Interviewer: A phenylalanine stands out on one helix of this site, beside a stretch rich in leucines. It belongs to our target, an arthropod small ribosomal subunit protein uS4 N-terminal domain-containing protein.

The target sequence is: MVRKLKYHERKLLKKVDFINWEGTNIKEISVMRKYHITRDEYTKYNKLAQQIRKLVEKISALPNDQFRIQCSAELTDRLYTCGIIQTKRLKKCSLITAKSFCRRRLPVLMIQSGMFSAPLSVAVKYVKHGHVRVGPNVVKDPALLVNRNQEDFITWTDKFQEKIADYKDDHDDYVD

The starting minibinder, 72 residues long, is: MTVAELFEEAKRASREVNAGGIVRGFEREYRELMARLSGGEQRRLDRMAAPDARAMISVIRELAAILYTLSN

Backbone model:
Amino acid sequence: MVRKLKYHERKLLKKVDFINWEGTNIKEISVMRKYHITRDEYTKYNKLAQQIRKLVEKISALPNDQFRIQCSAELTDRLYTCGIIQTKRLKKCSLITAKSFCRRRLPVLMIQSGMFSAPLSVAVKYVKHGHVRVGPNVVKDPALLVNRNQEDFITWTDKFQEKIADYKDDHDDYVD
Amino acid sequence: MTVAELFEEAKRASREVNAGGIVRGFEREYRELMARLSGGEQRRLDRMAAPDARAMISVIRELAAILYTLSN
């Protein structure tokens, strides 16, 4: 650690200024890398997030209180059930981003729930290989968005349960 | 497009998502209001309420589309 800035550190500071200028692209790339999603998936989530935020503005501007309250409830109830928002408040819907959807992807919830301690890439791999069930059904799609009713029923298949027990003292394998 | 036609389009869109209750509830309230009015009052309400009705139908259509996407 250096209070003096080396040549490479000064170049890094200039790069940080450039990154702030390109912040939108950097946020997109950061999210794609963090959650192991494609650009098409990010674009879908970001577009959906924008649509929800725009709808919130339209609902808030409605003159009819009864209709406005009913539309707000329908939106908030569904997004809460999906797990996208943590409280049934319209204001929380205005904060939705692409990350909100990424956090509901099956492999992300596997890590977050403590089902096993591993990098996300391992969770994605195990889902793709058919080792994970949601309720009674094996799910091979790591893009599955898990709702609140399903999140407590994410389990290993019986066959893989034996294998994961053998893994419990092994080092994690960081495979892309 | 008339308000009635907007309701039929919204009902069609809502069949693919769980938004049909909102659409039918709003259509019922609108029809009950219109049934209490004379023809002249109905035409005046349509002219004066058309922007509000269009805003409400726009919300229904966008809500139905979002709910459909969340189900798929």
């Amino acid at each position: 650690m250096v209070r003096k800035l080396k040549y490479h550190e000064r170049k890094l500071l200039k790069k940080v200024d450039f990154i702030n200028w390109e912040g939108t692209n950097i946020k997109e790339i950061s999210v794609m890398r963090k959650y192991h999603i494609t650009r098409d998936e990010y674009t879908k989530y970001n577009k959906l997030a924008q649509q929800i935020r725009k709808l919130v503005e339209k609902i808030s501007a409605l003159p009819n209180d009864q209709f406005r309250i009913q539309c707000s409830a329908e939106l908030t109830d569904r997004l809460y059930t999906c797990g996208i928002i943590q409280t049934k408040r319209l204001k929380k819907c205005s904060l939705i981003t692409a990350k909100s959807f990424c956090r509901r992807r099956l492999p992300v919830l596997m890590i977050q729930s403590g089902m096993f301690s591993a990098p996300l890439s391992v969770a994605v791999k195990y889902v793709k290989h058919g080792h994970v069930r949601v309720g009674p059904n094996v799910v091979k799609d790591p893009a599955l968005l898990v709702n609140r009713n399903q999140e407590d029923f994410i389990t290993w298949t019986d066959k893989f349960q034996e294998k994961i027990a053998d893994y419990k003292d092994d080092h994690d394998d960081y495979v892309d | 497009m008339t308000v009635a036609e907007l309701f039929e389009e919204a009902k069609r869109a809502s069949r693919e998502v769980n938004a049909g209750g909102i659409v039918r509830g709003f259509e019922r309230e609108y029809r009950e209001l219109m049934a209490r009015l004379s023809g002249g009052e109905q035409r005046r309400l349509d002219r004066m309420a058309a922007p509000d009705a269009r805003a409400m139908i726009s919300v229904i259509r966008e809500l139905a589309a979002i709910l459909y996407t969340l189900s798929n």

How should we read what follows?

Designer: Every structure and every effect on binding comes from computation, not measurement.

Interviewer: What about S to Q at position 58 of the binder?

Designer: This serine in helix 3 hydrogen-bonds to target K58. Computed binding stays about level. Glutamine only grazes the lysine, suggesting that the bond contributes little.

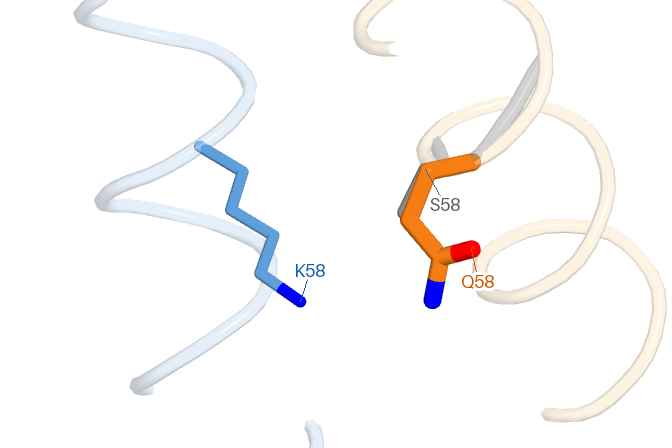
S to Q at position 58 beside target K58, with the old side chain gray, the new one orange and target residues blue. These views use one predicted model apiece and draw its polar contacts as dashes; the text follows the consensus of the predictions, so the two can differ.

Interviewer: And L to F at position 67?

Designer: The leucine rests against target R78, which also hydrogen-bonds to its backbone. The variant is expected to bind about as well. The pose shifts and the ring meets target E74, L75 and R78, but losses elsewhere may offset that.

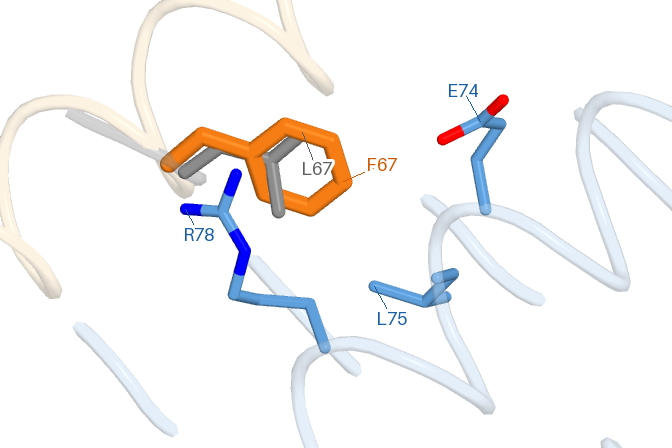
L to F at position 67, with target E74, L75 and R78.

Interviewer: What does V to E at position 59 do?

Designer: The valine nestles among target L55, K58, I59, L62 and C71. Computed binding goes down sharply, and no reliable pose emerges. Burying a charge in this mostly hydrophobic pocket probably costs too much.

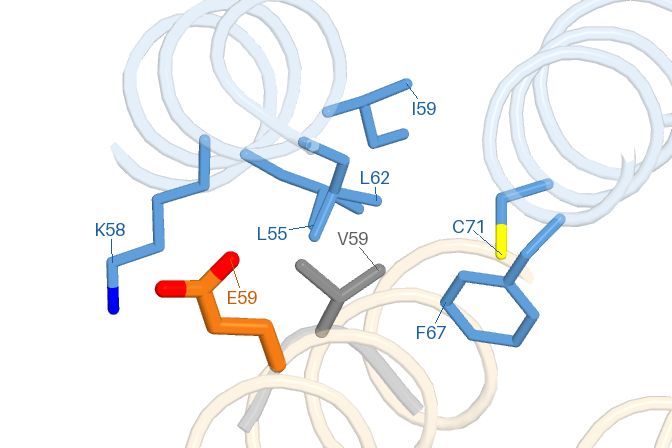
V to E at position 59, laid onto the earlier pose, with target L55, K58, I59, L62, F67 and C71.

Interviewer: How about I to M at position 60?

Designer: The isoleucine leans on target F67. Predicted binding hardly moves. Methionine reaches the same ring, apparently one greasy side chain standing in for another.

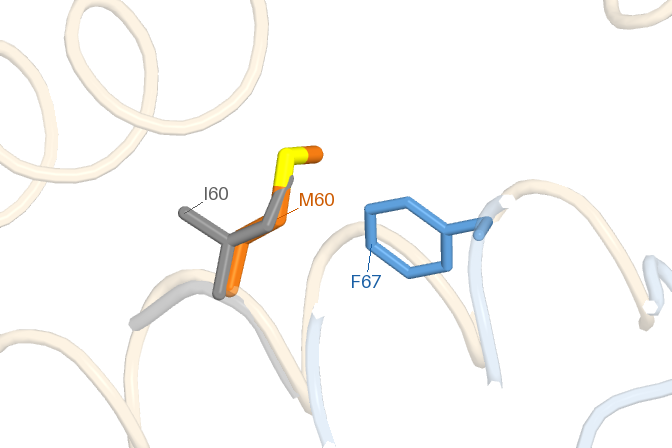
I to M at position 60, with target F67.

Interviewer: In helix 2, what follows from F to R at position 26?

Designer: This phenylalanine also touches target F67. Computed binding is essentially unchanged, so the start remains the working design. The pose shifts and arginine finds no lasting partner on the target, which suggests that the contact between the rings is dispensable.

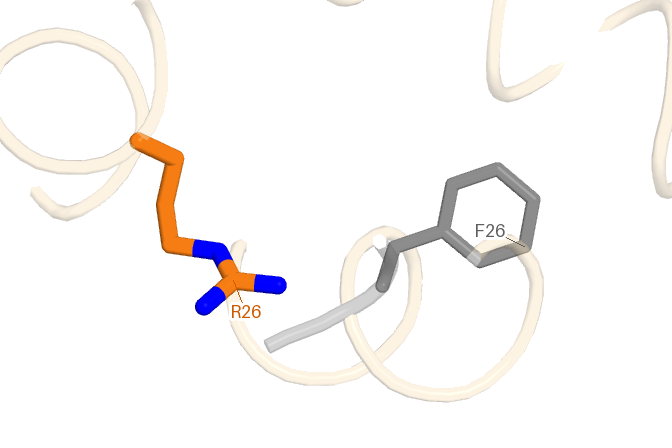
F to R at position 26, with the old binder laid onto the new pose.

Interviewer: And P to R at position 51?

Designer: The proline sits in helix 3 without consistently touching the target. This variant is expected to be a much stronger binder and becomes the working design. Arginine makes no stable contact either, but binder N18 gains a backbone hydrogen bond with target Q70, and binder I22 now meets target Q66 while leaving E74. Binder F26 loses target F67. Proline lacks the amide hydrogen that helices use for bonding, so replacing it may let the binder settle differently.

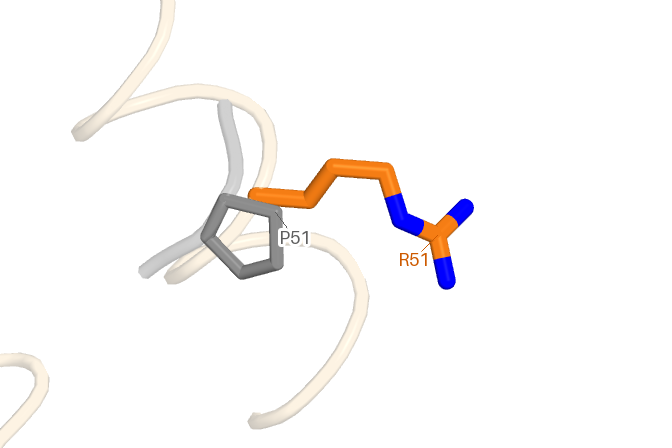
P to R at position 51 of the binder.

Interviewer: What if N to E at position 18 comes with M to Y at position 56?

Designer: Binder N18, in a loop, has that backbone bond and another hydrogen bond to target E74. Binder M56 lies against target N64 and F67. Computed binding goes down, and the pair is dropped. In the shifted pose, glutamate has no steady partner, while tyrosine touches target L62 and F67 and hydrogen-bonds to D65. Repulsion from target E74 or the tyrosine's bulk could be responsible, but this variant cannot separate them.

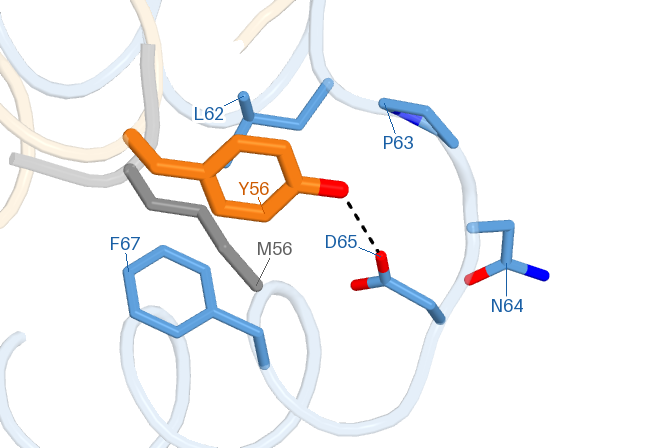
M to Y at position 56, with target L62, P63, N64, D65 and F67.

Interviewer: Take L to S at position 70.

Designer: Near the end of helix 3, this leucine fits against target R78, L79 and C82. A far weaker binder is expected, with no dependable pose. Serine is probably too small and polar to cover that patch.

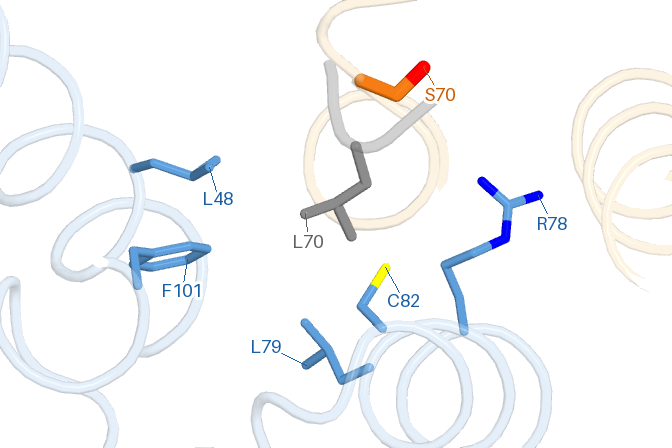
L to S at position 70, laid onto the earlier pose, with target L48, R78, L79, C82 and F101.

Interviewer: What about L to E at position 33?

Designer: That leucine in helix 2 has no regular contact with the target. Computed binding holds steady, and the mutation is not kept. Glutamate also stays off the interface, which may be why it is tolerated.

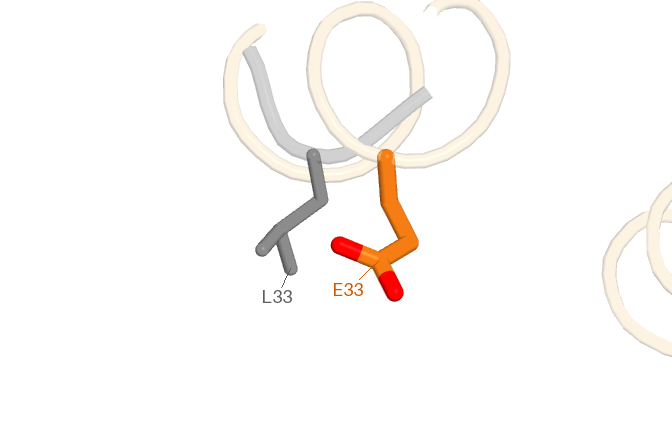
L to E at position 33 of the binder.

Interviewer: And F to N at position 26?

Designer: In the working design, this ring only brushes target N64. Computed binding goes down steeply. Asparagine has no stable target contact, binder N18 loses its bond to target Q70, and binder I22 loses target Q66 and F67. Since arginine is tolerated here, though in the starting design, the position may need a long side chain that supports the binder's helices. Asparagine is short and a poor helix former.

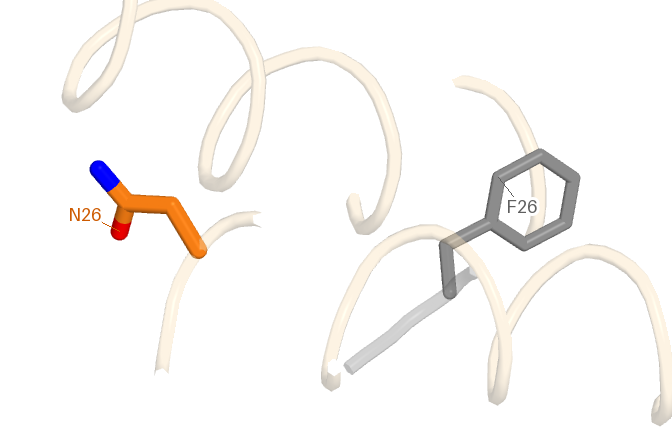
F to N at position 26, with the old binder laid onto the new pose.

Interviewer: How does N to G at position 18 fare?

Designer: The asparagine hydrogen-bonds to target Q70 and E74. Expected binding is much the same. Glycine merely skims Q70, so those bonds seem optional, and their loss alone is unlikely to explain the earlier double mutation's result.

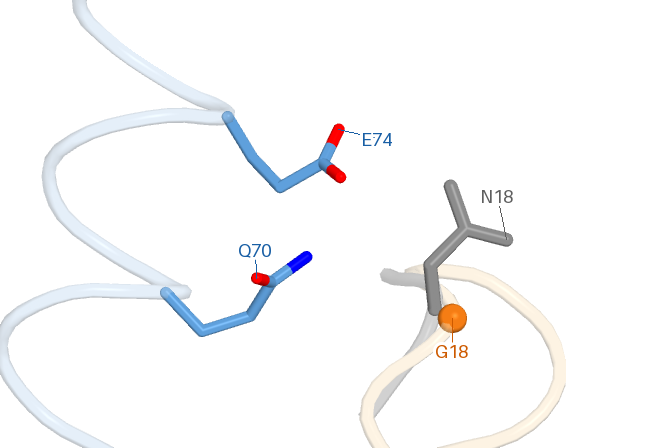
N to G at position 18, with target Q70 and E74.

Interviewer: What happens with E to Q at position 62?

Designer: The glutamate lies along target K58 and forms a salt bridge with it. There is no real change in computed binding. Glutamine keeps the contact without the charge pairing, which may be worth little where water competes for both partners.

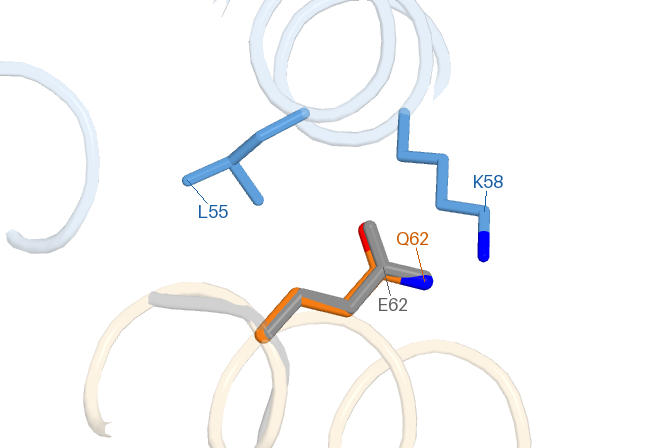
E to Q at position 62, with target L55 and K58.

Interviewer: And L to F at position 63?

Designer: The leucine contacts target L55, C71 and L75. The variant is predicted to be a comparable binder, so the working design stands. The ring keeps target L55 and L75 and trades C71 for E74, while the salt bridge to target K58 and a backbone bond to R78 disappear. There seems to be room for a ring, but no net benefit.

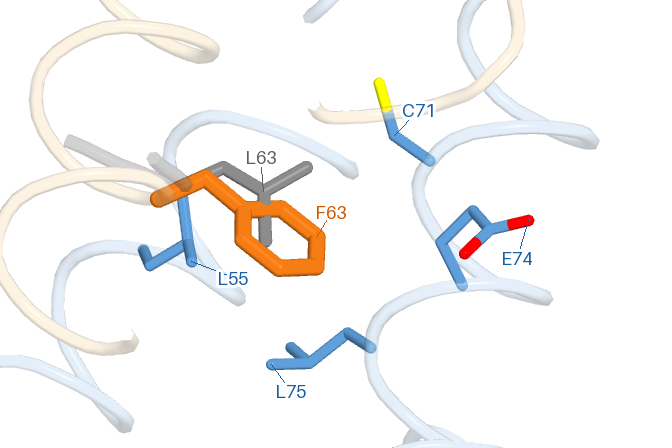
L to F at position 63, with target L55, C71, E74 and L75.

Interviewer: Suppose G to A at position 20 is combined with L to E at position 33.

Designer: Both sit in helix 2, and neither original residue steadily touches the target. Computed binding goes up, and both mutations join the working design. The new residues also stay off the interface, and binder L70 loses target C82, so contacts do not explain the gain. Because the mutation at position 33 is neutral alone, alanine is the likely contributor, perhaps by steadying the helix, though the two could act together.

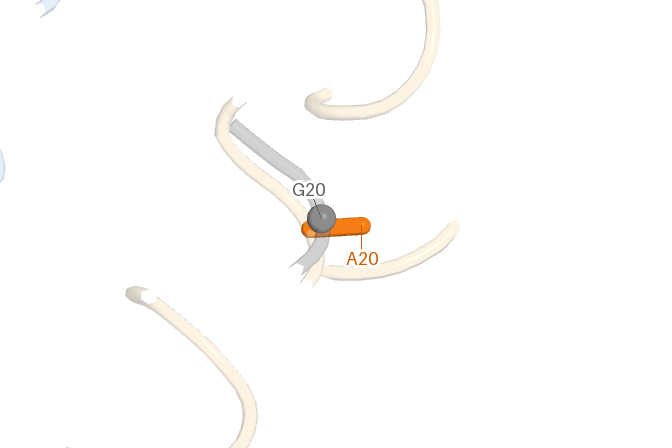
G to A at position 20 of the binder.

Interviewer: What about I to A at position 60?

Designer: The isoleucine still rests on target F67. This variant is expected to be a far stronger binder, and the mutation is kept. Alanine scarcely reaches the ring, while binder N18 gains packing against target E74. With methionine neutral in the starting design, a plausible reading is that a small side chain leaves target F67 more room. Alanine also favors a helix.

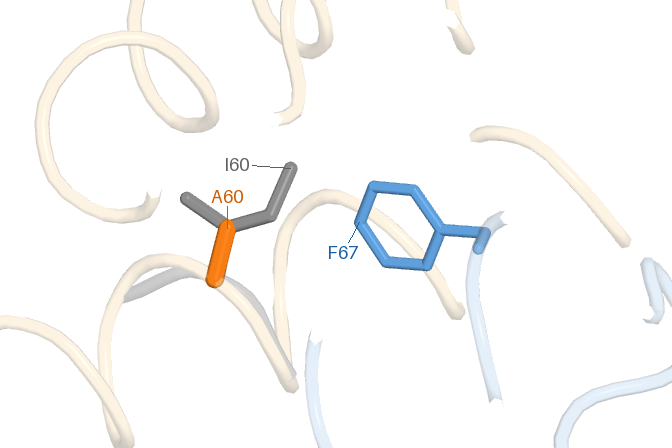
I to A at position 60, with target F67.

Interviewer: Which design comes out best overall?

Designer: The one combining G to A at position 20, L to E at position 33, P to R at position 51 and I to A at position 60. It is expected to be a much stronger binder than the start, and its interface is modelled with confidence.

Its sequence is: MTVAELFEEAKRASREVNAAGIVRGFEREYREEMARLSGGEQRRLDRMAARDARAMISVARELAAILYTLSN

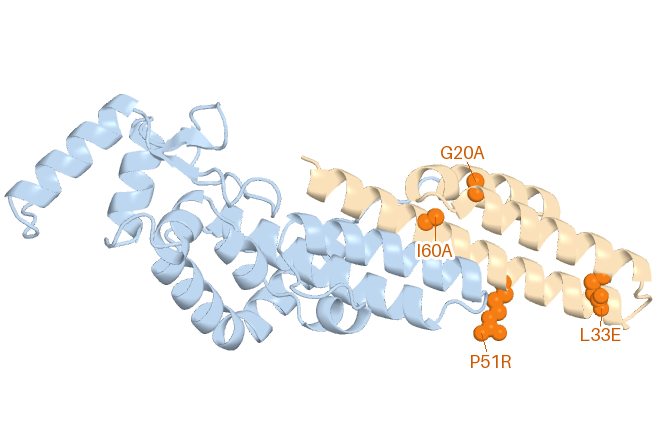
The whole final complex, with the target pale blue, the binder pale orange and side chains that differ from the start as orange spheres.

Interviewer: So what does this target want from a binder?

Designer: The predictions favor a helix with a hydrophobic face, formed here by binder V59, L63, I66 and L70. The clearest cases are V59, against target K58, L62 and C71, and L70, against target R78 and L79. Avoid a charge at the former and a small polar residue at the latter. Binder positions 63 and 67 accept leucine or phenylalanine, while the polar bonds from positions 18, 58 and 62 each appear optional.

Around target F67, the favored arrangement has binder A19, I22, V23 and M56 touching the ring, with a small alanine at position 60. Away from direct contact, the predictions favor residues that suit a helix: alanine over glycine at position 20, alongside glutamate at 33, arginine over proline at 51, and a large side chain rather than asparagine at 26.